Designing a minibinder against DNA recombination-mediator protein A

The target is DNA recombination-mediator protein A from Cyanophyceae, or possibly one domain of it: MSQQSLDTITISDPSLDTLTQELAVIQQISSRRIALLGSRHVPIMHQQLIEMMSYALVLAGNRLLTSGAIGTNSAAIKGAMRADSNLLTVILPQSLSRQPQESRNQLEKVVHLIENTKNDHLSLGEASALCNSEIISRCDQLICFAFHDSNTLLQTCQEAEEQRKIVTLFYFD

The starting binder has 64 residues: MLPDIISFLLSKLEKKEKEKIKKVDEKFEEVVAAADSGEGSLKEILDKLIDALAEYLKIVRIRR

In silico complex, binder last:
């Protein structure tokens, strides 16, 4: 009877019940730890959506966790800081100095910044995977914005489900 | 020469999407301003944010 795929959206067939379920996380004032992760290469329209969602989640009283990459993470940081910088935690895969200059300008303003300098010797890909696992371990819920063919992010969502986290996946083609 | 034609067509499509995005962004900024000024309850502000997010999700998914 019940559908377990209600957190996954098909682009061709939107419904009111689907949108209501996707946005249910914002309907309640709460203090959950919510991880927001996603693709680095995100269209402008998706970046604005992510900022709006991050703002709403933090305004509702949730603590937001994300990383420091461009795209999804950067938009999430912007939205969270507009609502309450003290409720945002950013966990970097490596040291701040290893981040691109564009990212460093934003990240220097983050109140709760955690650097993983122990991973500076790893490739960015390896360090990012470890960082995402650390973020998932600290959260109650994961919201993921996956752009077409994001297999690594789908694995991250699977990891979160295995740890019995609530997972909401926005998958865009 | 072909890239010039493609660039022109993309600019026409982007204008229509930009107009819709601009309207939703204006609604978002109005809600943020209301929150900053203390207008309405937190629940009322969150309801308006949910409405704006729903509108934005529809725009993103209707794109062709």
């Amino acid at each position: 009877m019940s559908q377990q795929s209600l957190d996954t959206i098909t682009i061709s067939d939107p419904s009111l019940d689907t949108l209501t379920q996707e946005l249910a996380v914002i309907q309640q004032i709460s203090s959950r730890r919510i991880a927001l992760l996603g693709s680095r290469h995100v269209p402008i329209m998706h970046q604005q959506l992510i900022e709006m969602m991050s703002y709403a989640l933090v305004l509702a009283g949730n603590r937001l966790l994300t990383s420091g990459a461009i795209g999804t993470n950067s938009a999430a940081i912007k939205g969270a800081m507009r609502a309450d910088s003290n409720l945002l935690t950013v966990i970097l895969p490596q040291s701040l100095s290893r981040q691109p200059q564009e990212s460093r300008n934003q990240l220097e303003k983050v109140v709760h910044l955690i650097e993983n300098t122990k991973n500076d010797h790893l490739s960015l890909g390896e360090a990012s995977a470890l960082c995402n696992s650390e973020i998932i371990s600290r959260c109650d819920q994961l919201i993921c914005f996956a752009f077409h063919d994001s297999n690594t992010l789908l694995q991250t969502c699977q990891e979160a489900e295995e740890q019995r986290k609530i997972v909401t996946l926005f998958y865009f083609d | 020469m072909l890239p010039d034609i493609i660039s022109f067509l993309l600019s026409k499509l982007e204008k229509k999407e930009k107009e819709k995005i601009k309207k939703v962004d204006e609604k978002f900024e109005e809600v943020v301003a209301a929150a900053d000024s203390g207008e309405g309850s937190l629940k009322e502000i969150l309801d308006k944010l949910i409405d704006a997010l729903a509108e934005y999700l529809k725009i993103v998914r209707i794109r062709r």

The site is largely helical and hydrophobic. The binder's second helix lays L42, L46, L49, I50, L53, Y56, L57 and V60 along a surface running from the target's I29 and L59 to its H46 and F172. The binder's first helix adds I21, F28, E29 and V32.

All structures and outcomes here are computational predictions, and none comes from an assay. Each round makes replacements in the incumbent, the best binder so far.

Would I59E leave the binder holding the target any differently from the starting design?

Prediction: Yes, more weakly. I59, on the second helix, has no steady target contact, and glutamate only grazes target M45. The contacts do not explain the loss.

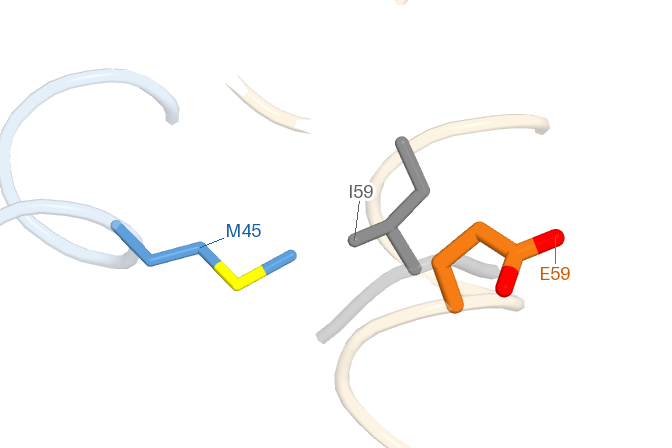
I59E beside target M45, with the old side chain gray, the new one orange and target residues blue. Throughout, dashed lines are the polar contacts of just the one model drawn; the text follows the consensus of the predictions, so the two can differ.

Does V24I+V32F+L53F compromise binding relative to the incumbent?

Prediction: Yes, severely. In the incumbent, V24 brushes target M52, V32 rests on target Y55, and L53 sits among the target's L23, M52 and M53. The variant cannot be placed reliably. Larger side chains may crowd the interface, though none is tested alone.

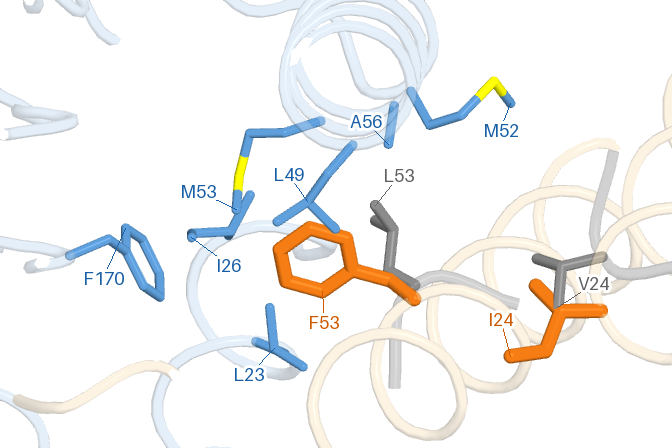
L53F and V24I, with target residues including L23, M52 and M53.

What is the binding consequence of F28M+V60L?

Prediction: Reduced binding. Methionine keeps F28's contact with target M52 but loses target Y55. L60 adds the target's M45 and L49 to the contacts valine makes, and binder L57 reaches target F172, but binder Y56 loses its hydrogen bond to the target's M45 backbone. The extra packing apparently does not cover the losses.

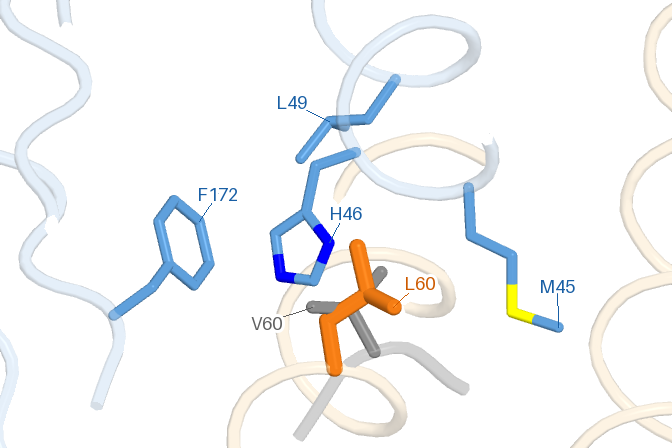
V60L with target M45, H46, L49 and F172.

Is F28L harmful or helpful?

Prediction: Very harmful, apparently. F28 reaches from the first helix to the target's M52 and Y55, and with leucine no dependable pose emerges. Leucine is hydrophobic too, so the ring's size and flat face probably matter.

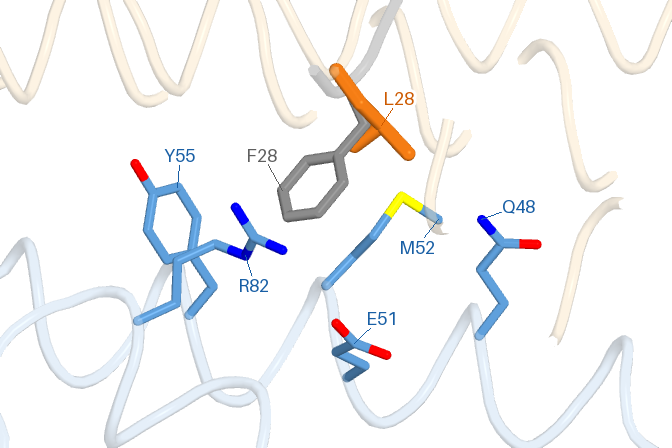
F28L with target residues including M52 and Y55.

Would V24A+F28R+A54V change how the binder holds the target?

Prediction: Yes, it binds more weakly. A24 loses a faint contact with target M52, while V54 gains target T20. R28 keeps target M52, gives up target Y55 and brings a positive charge near target R82, a likely repulsion. The binder shifts, losing E29's salt bridge to that arginine and Y56's hydrogen bond to the target backbone. No single replacement can be blamed.

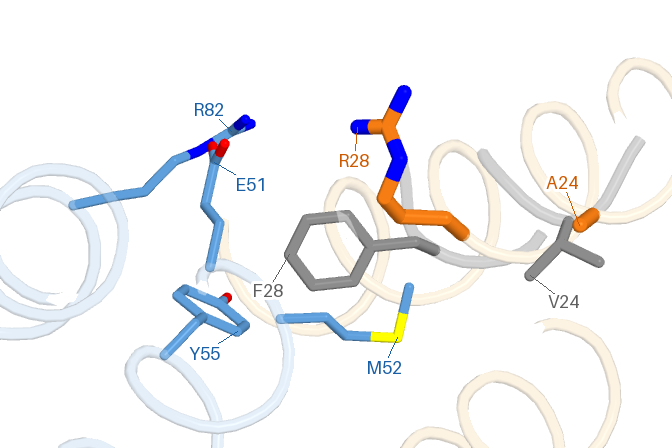
F28R and V24A with target E51, M52, Y55 and R82.

Does F28M alone compromise binding?

Prediction: Yes, greatly. No reliable pose remains, again suggesting that the target's M52 and Y55 prefer a ring. The milder loss with F28M+V60L hints that L60 partly compensates there.

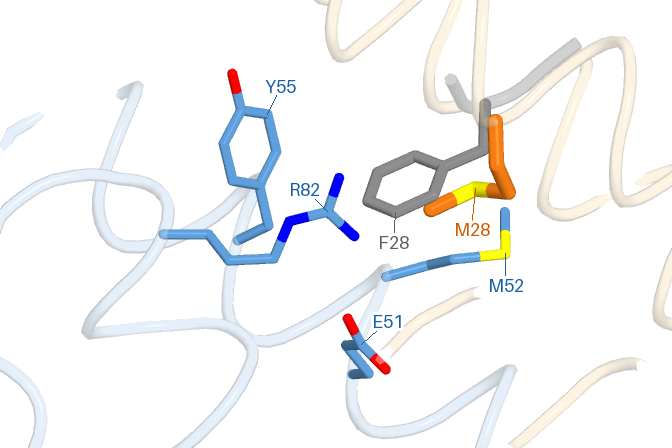
F28M laid onto the incumbent's pose, with target E51, M52, Y55 and R82.

What does I21N+R63Y do to binding?

Prediction: Sharply reduced binding. The incumbent's I21 lies against target M45, and its R63 just reaches target D173. Polar asparagine may suit the methionine poorly, but the variant's placement is uncertain and the two effects cannot be separated.

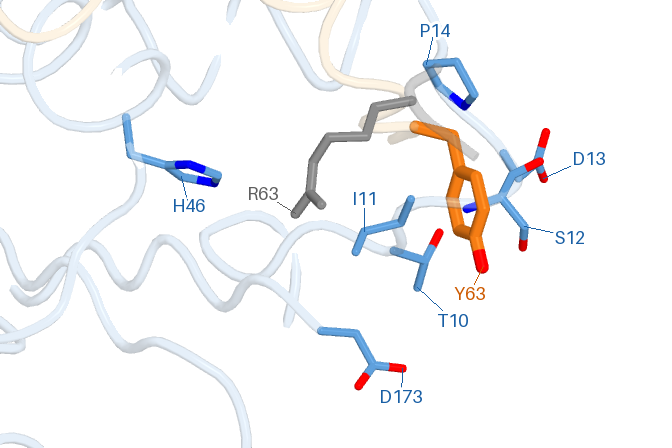
R63Y laid onto the incumbent's pose, with target residues including I11, H46 and D173.

Is A35L harmful or helpful?

Prediction: Very harmful, it seems. A35, on the first helix, only skims target Y55, and the leucine variant has no trustworthy pose. There may be too little room for a larger side chain.

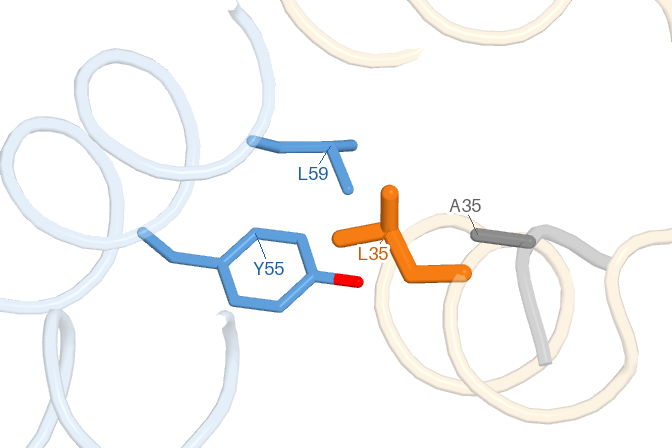
A35L laid onto the incumbent's pose, with target Y55 and L59.

Would F28M+L53E bind any differently from the incumbent?

Prediction: Yes, far more weakly. The ring at 28 is gone, a charge replaces the leucine facing the target's L23, M52 and M53, and the pose is unresolved. Burying glutamate is probably costly, but F28M alone already causes a large loss.

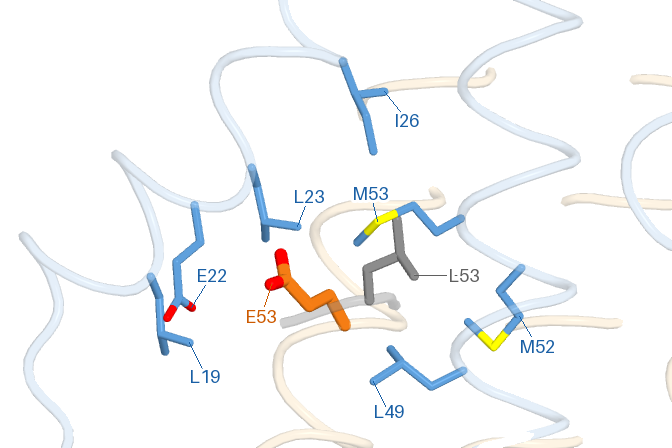
L53E laid onto the incumbent's pose, with target residues including L23, M52 and M53.

Does E29D+L42A compromise binding?

Prediction: Yes, badly. In the incumbent, E29 forms a salt bridge with target R82, and L42 covers the target's I29 and L59. The variant cannot be positioned with confidence. Both side chains are shorter, so either or both may fall short of their partners.

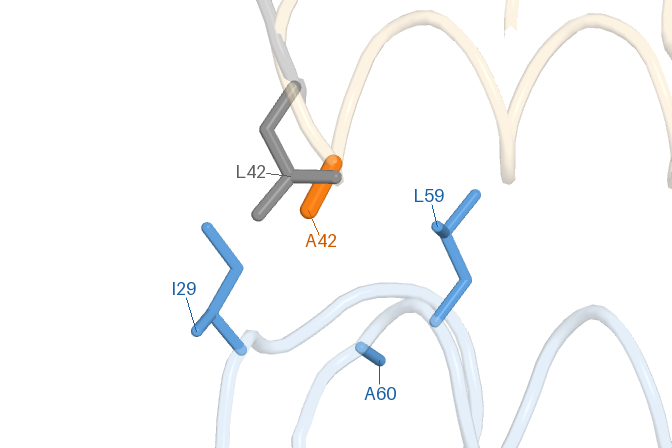
L42A laid onto the incumbent's pose, with target I29, L59 and A60.

What is the binding consequence of L53R?

Prediction: Greatly reduced binding. Leucine fits among the target's L23, M52 and M53, whereas arginine yields no credible pose. This lone replacement suggests that the nonpolar patch cannot accommodate a long, charged side chain.

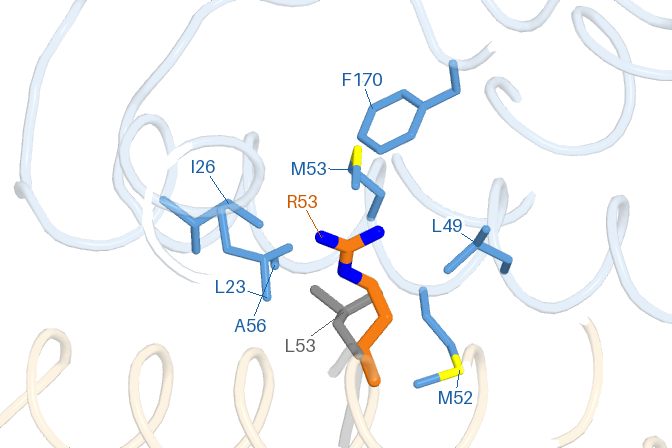
L53R laid onto the incumbent's pose, with target residues including L23, M52 and M53.

Is L53M+L57E harmful or helpful?

Prediction: Very harmful, apparently. Binder L57, one turn beyond L53, nestles against the target's L19, L23, L49 and F170. The variant has no reliable placement. A charge in that oily setting is a plausible cause, although the flexible methionine at 53 may contribute.

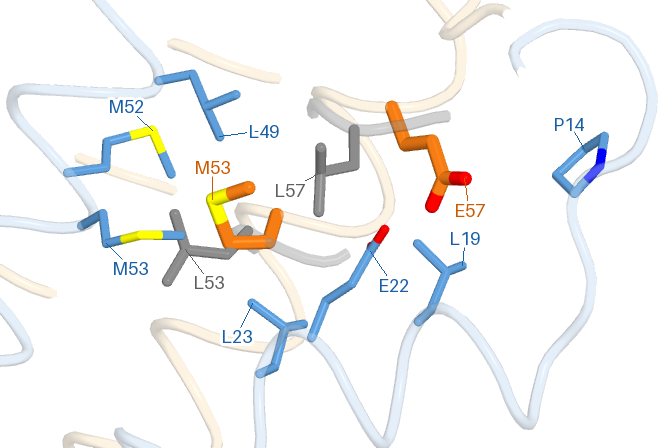
L53M and L57E laid onto the incumbent's pose, with target residues including L19, L23 and L49.

Would I21K+K58H alter the binder's hold on the target?

Prediction: Yes, it becomes much weaker. The incumbent's I21 meets target M45, while its K58 lightly touches target L19. Lysine may be a poor partner for methionine, but without a dependable pose the cause stays open.

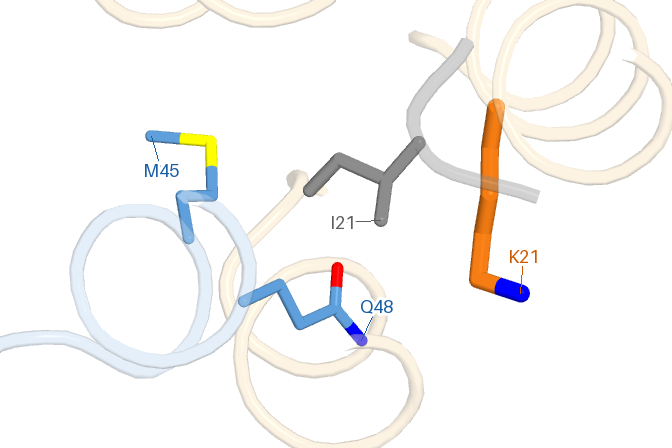
I21K laid onto the incumbent's pose, with target M45 and Q48.

Does V32Q+Y56W+R63N compromise binding?

Prediction: Yes, severely. Binder Y56 lies against the target's M45, Q48, L49 and M52, hydrogen bonding to Q48 and the M45 backbone. Tryptophan is bulkier and lacks the hydroxyl, which may spoil that fit. The new pose is uncertain, however, and disturbing V32's contact with target Y55 or R63's slight one with target D173 could also matter.

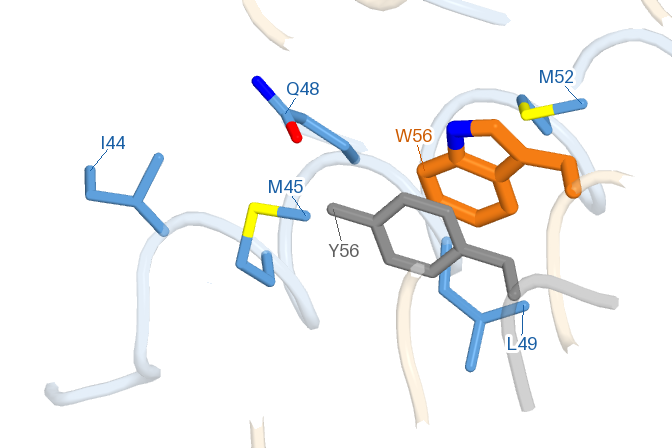
Y56W with target residues including M45, Q48, L49 and M52.

What does D25Y do to binding?

Prediction: Enhanced binding. D25, on the first helix, has no steady target contact. Tyrosine reaches the target's Q48 and M52 and hydrogen bonds to its E51. A ring with a polar tip seems to suit this mixed surface, even though binder E29 now lies near the like charge of target E51. This variant becomes the incumbent.

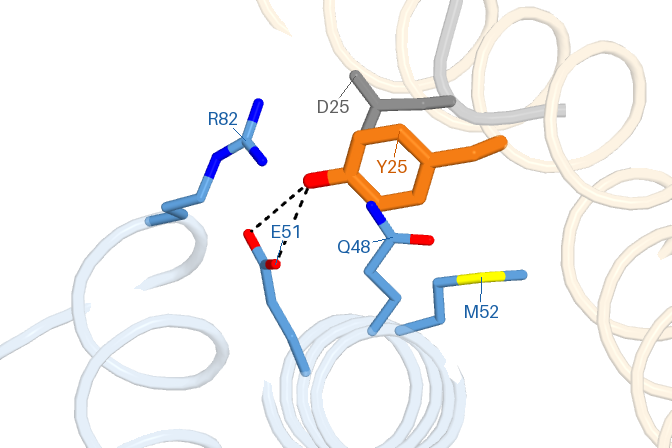
D25Y with target Q48, E51, M52 and R82.

Is V60I+R61S+R64Q harmful or helpful?

Prediction: Helpful, apparently. I60 keeps the target's H46 and F172 and adds its L49, perhaps filling the space better. S61 only brushes target I11, on which arginine rests, and Q64 trades a salt bridge with target D173 for packing against target F172. Elsewhere, binder A54 gains target T20, and binder K58 forms a salt bridge with target D13. The credit cannot be divided, and all three replacements are carried forward.

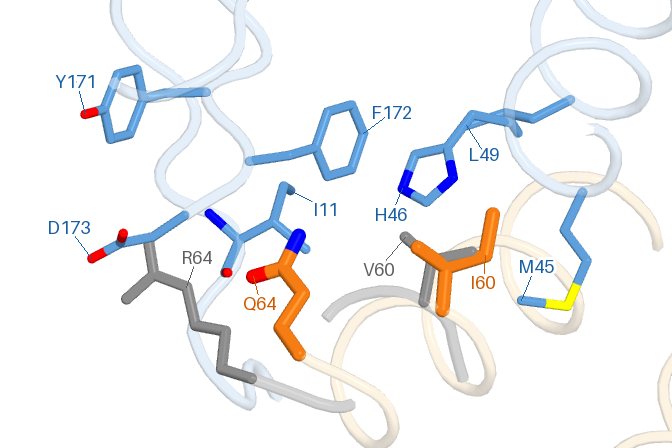
V60I and R64Q with target residues including H46, L49, F172 and D173.

Would I50Q+Q64L bind any differently from the new incumbent?

Prediction: Yes, more weakly. I50 now spans the target's T20, L23, A24 and Q27, of which glutamine keeps only Q27. Binder L53 loses its contact with target Q27, and binder K58 its salt bridge. Position 64 meets target F172 either way, so lost hydrophobic packing at 50 is the likelier, though unproven, cause.

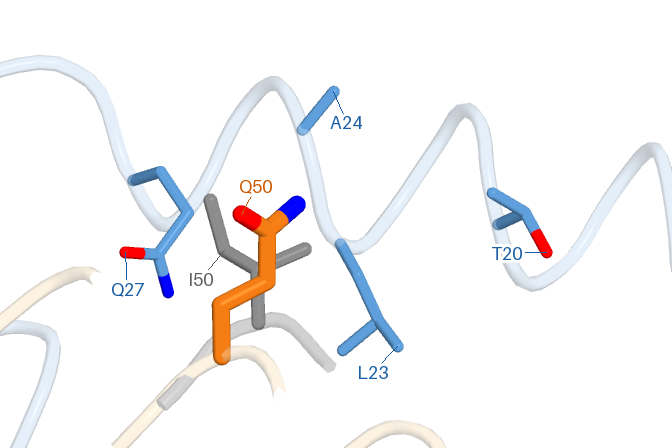
I50Q with target T20, L23, A24 and Q27.

Does I21A+L53I compromise binding relative to the incumbent?

Prediction: No, it is an improvement. A21 retains only a trace of the contact with target M45, which binder I60 now reaches. I53 keeps the target's L23, M52 and M53 but drops its Q27. These contacts do not clearly explain the gain or assign it to either replacement. Both are kept.

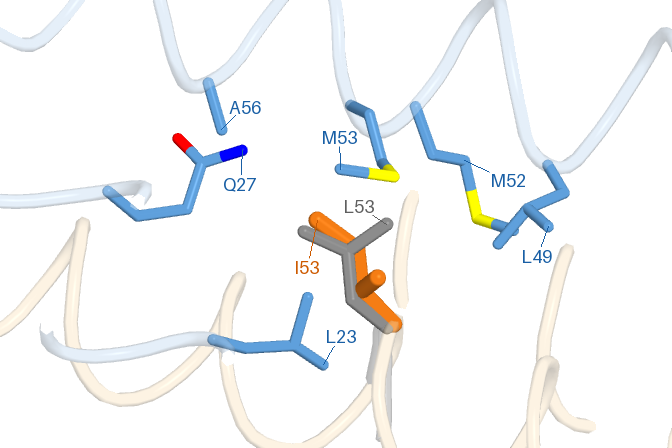
L53I with target residues including L23, Q27, M52 and M53.

The best design overall carries I21A+D25Y+L53I+V60I+R61S+R64Q, has a confidently modelled interface and is predicted to bind far better than the start: MLPDIISFLLSKLEKKEKEKAKKVYEKFEEVVAAADSGEGSLKEILDKLIDAIAEYLKIISIRQ

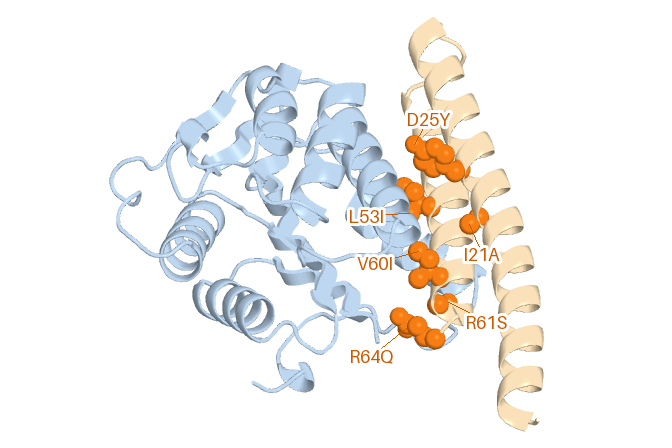
The whole final complex, with the target pale blue, the binder pale orange and side chains that differ from the start as orange spheres.

What, then, does this target want from a binder? The predictions favor an aliphatic stripe on the second helix, made of L42, L46, L49, I50, I53, L57 and I60, with Y56 supplying both packing and hydrogen bonds. On the first helix they favor two rings: F28 against the target's M52 and Y55, and Y25 against its Q48, E51 and M52, where it ends up hydrogen bonded to target E51 and R82. Binder V32 adds packing, and salt bridges join binder E29 to target R82 and binder K58 to target D13.

The predictions argue against removing the ring at 28, or placing leucine at 35, arginine at 53 or glutamate at 59. Less directly, since the replacements come in groups, they discourage polar or charged side chains at 21, 32, 50 and 57, shorter ones at 29 and 42, and added aromatic bulk at 32, 53 and 56.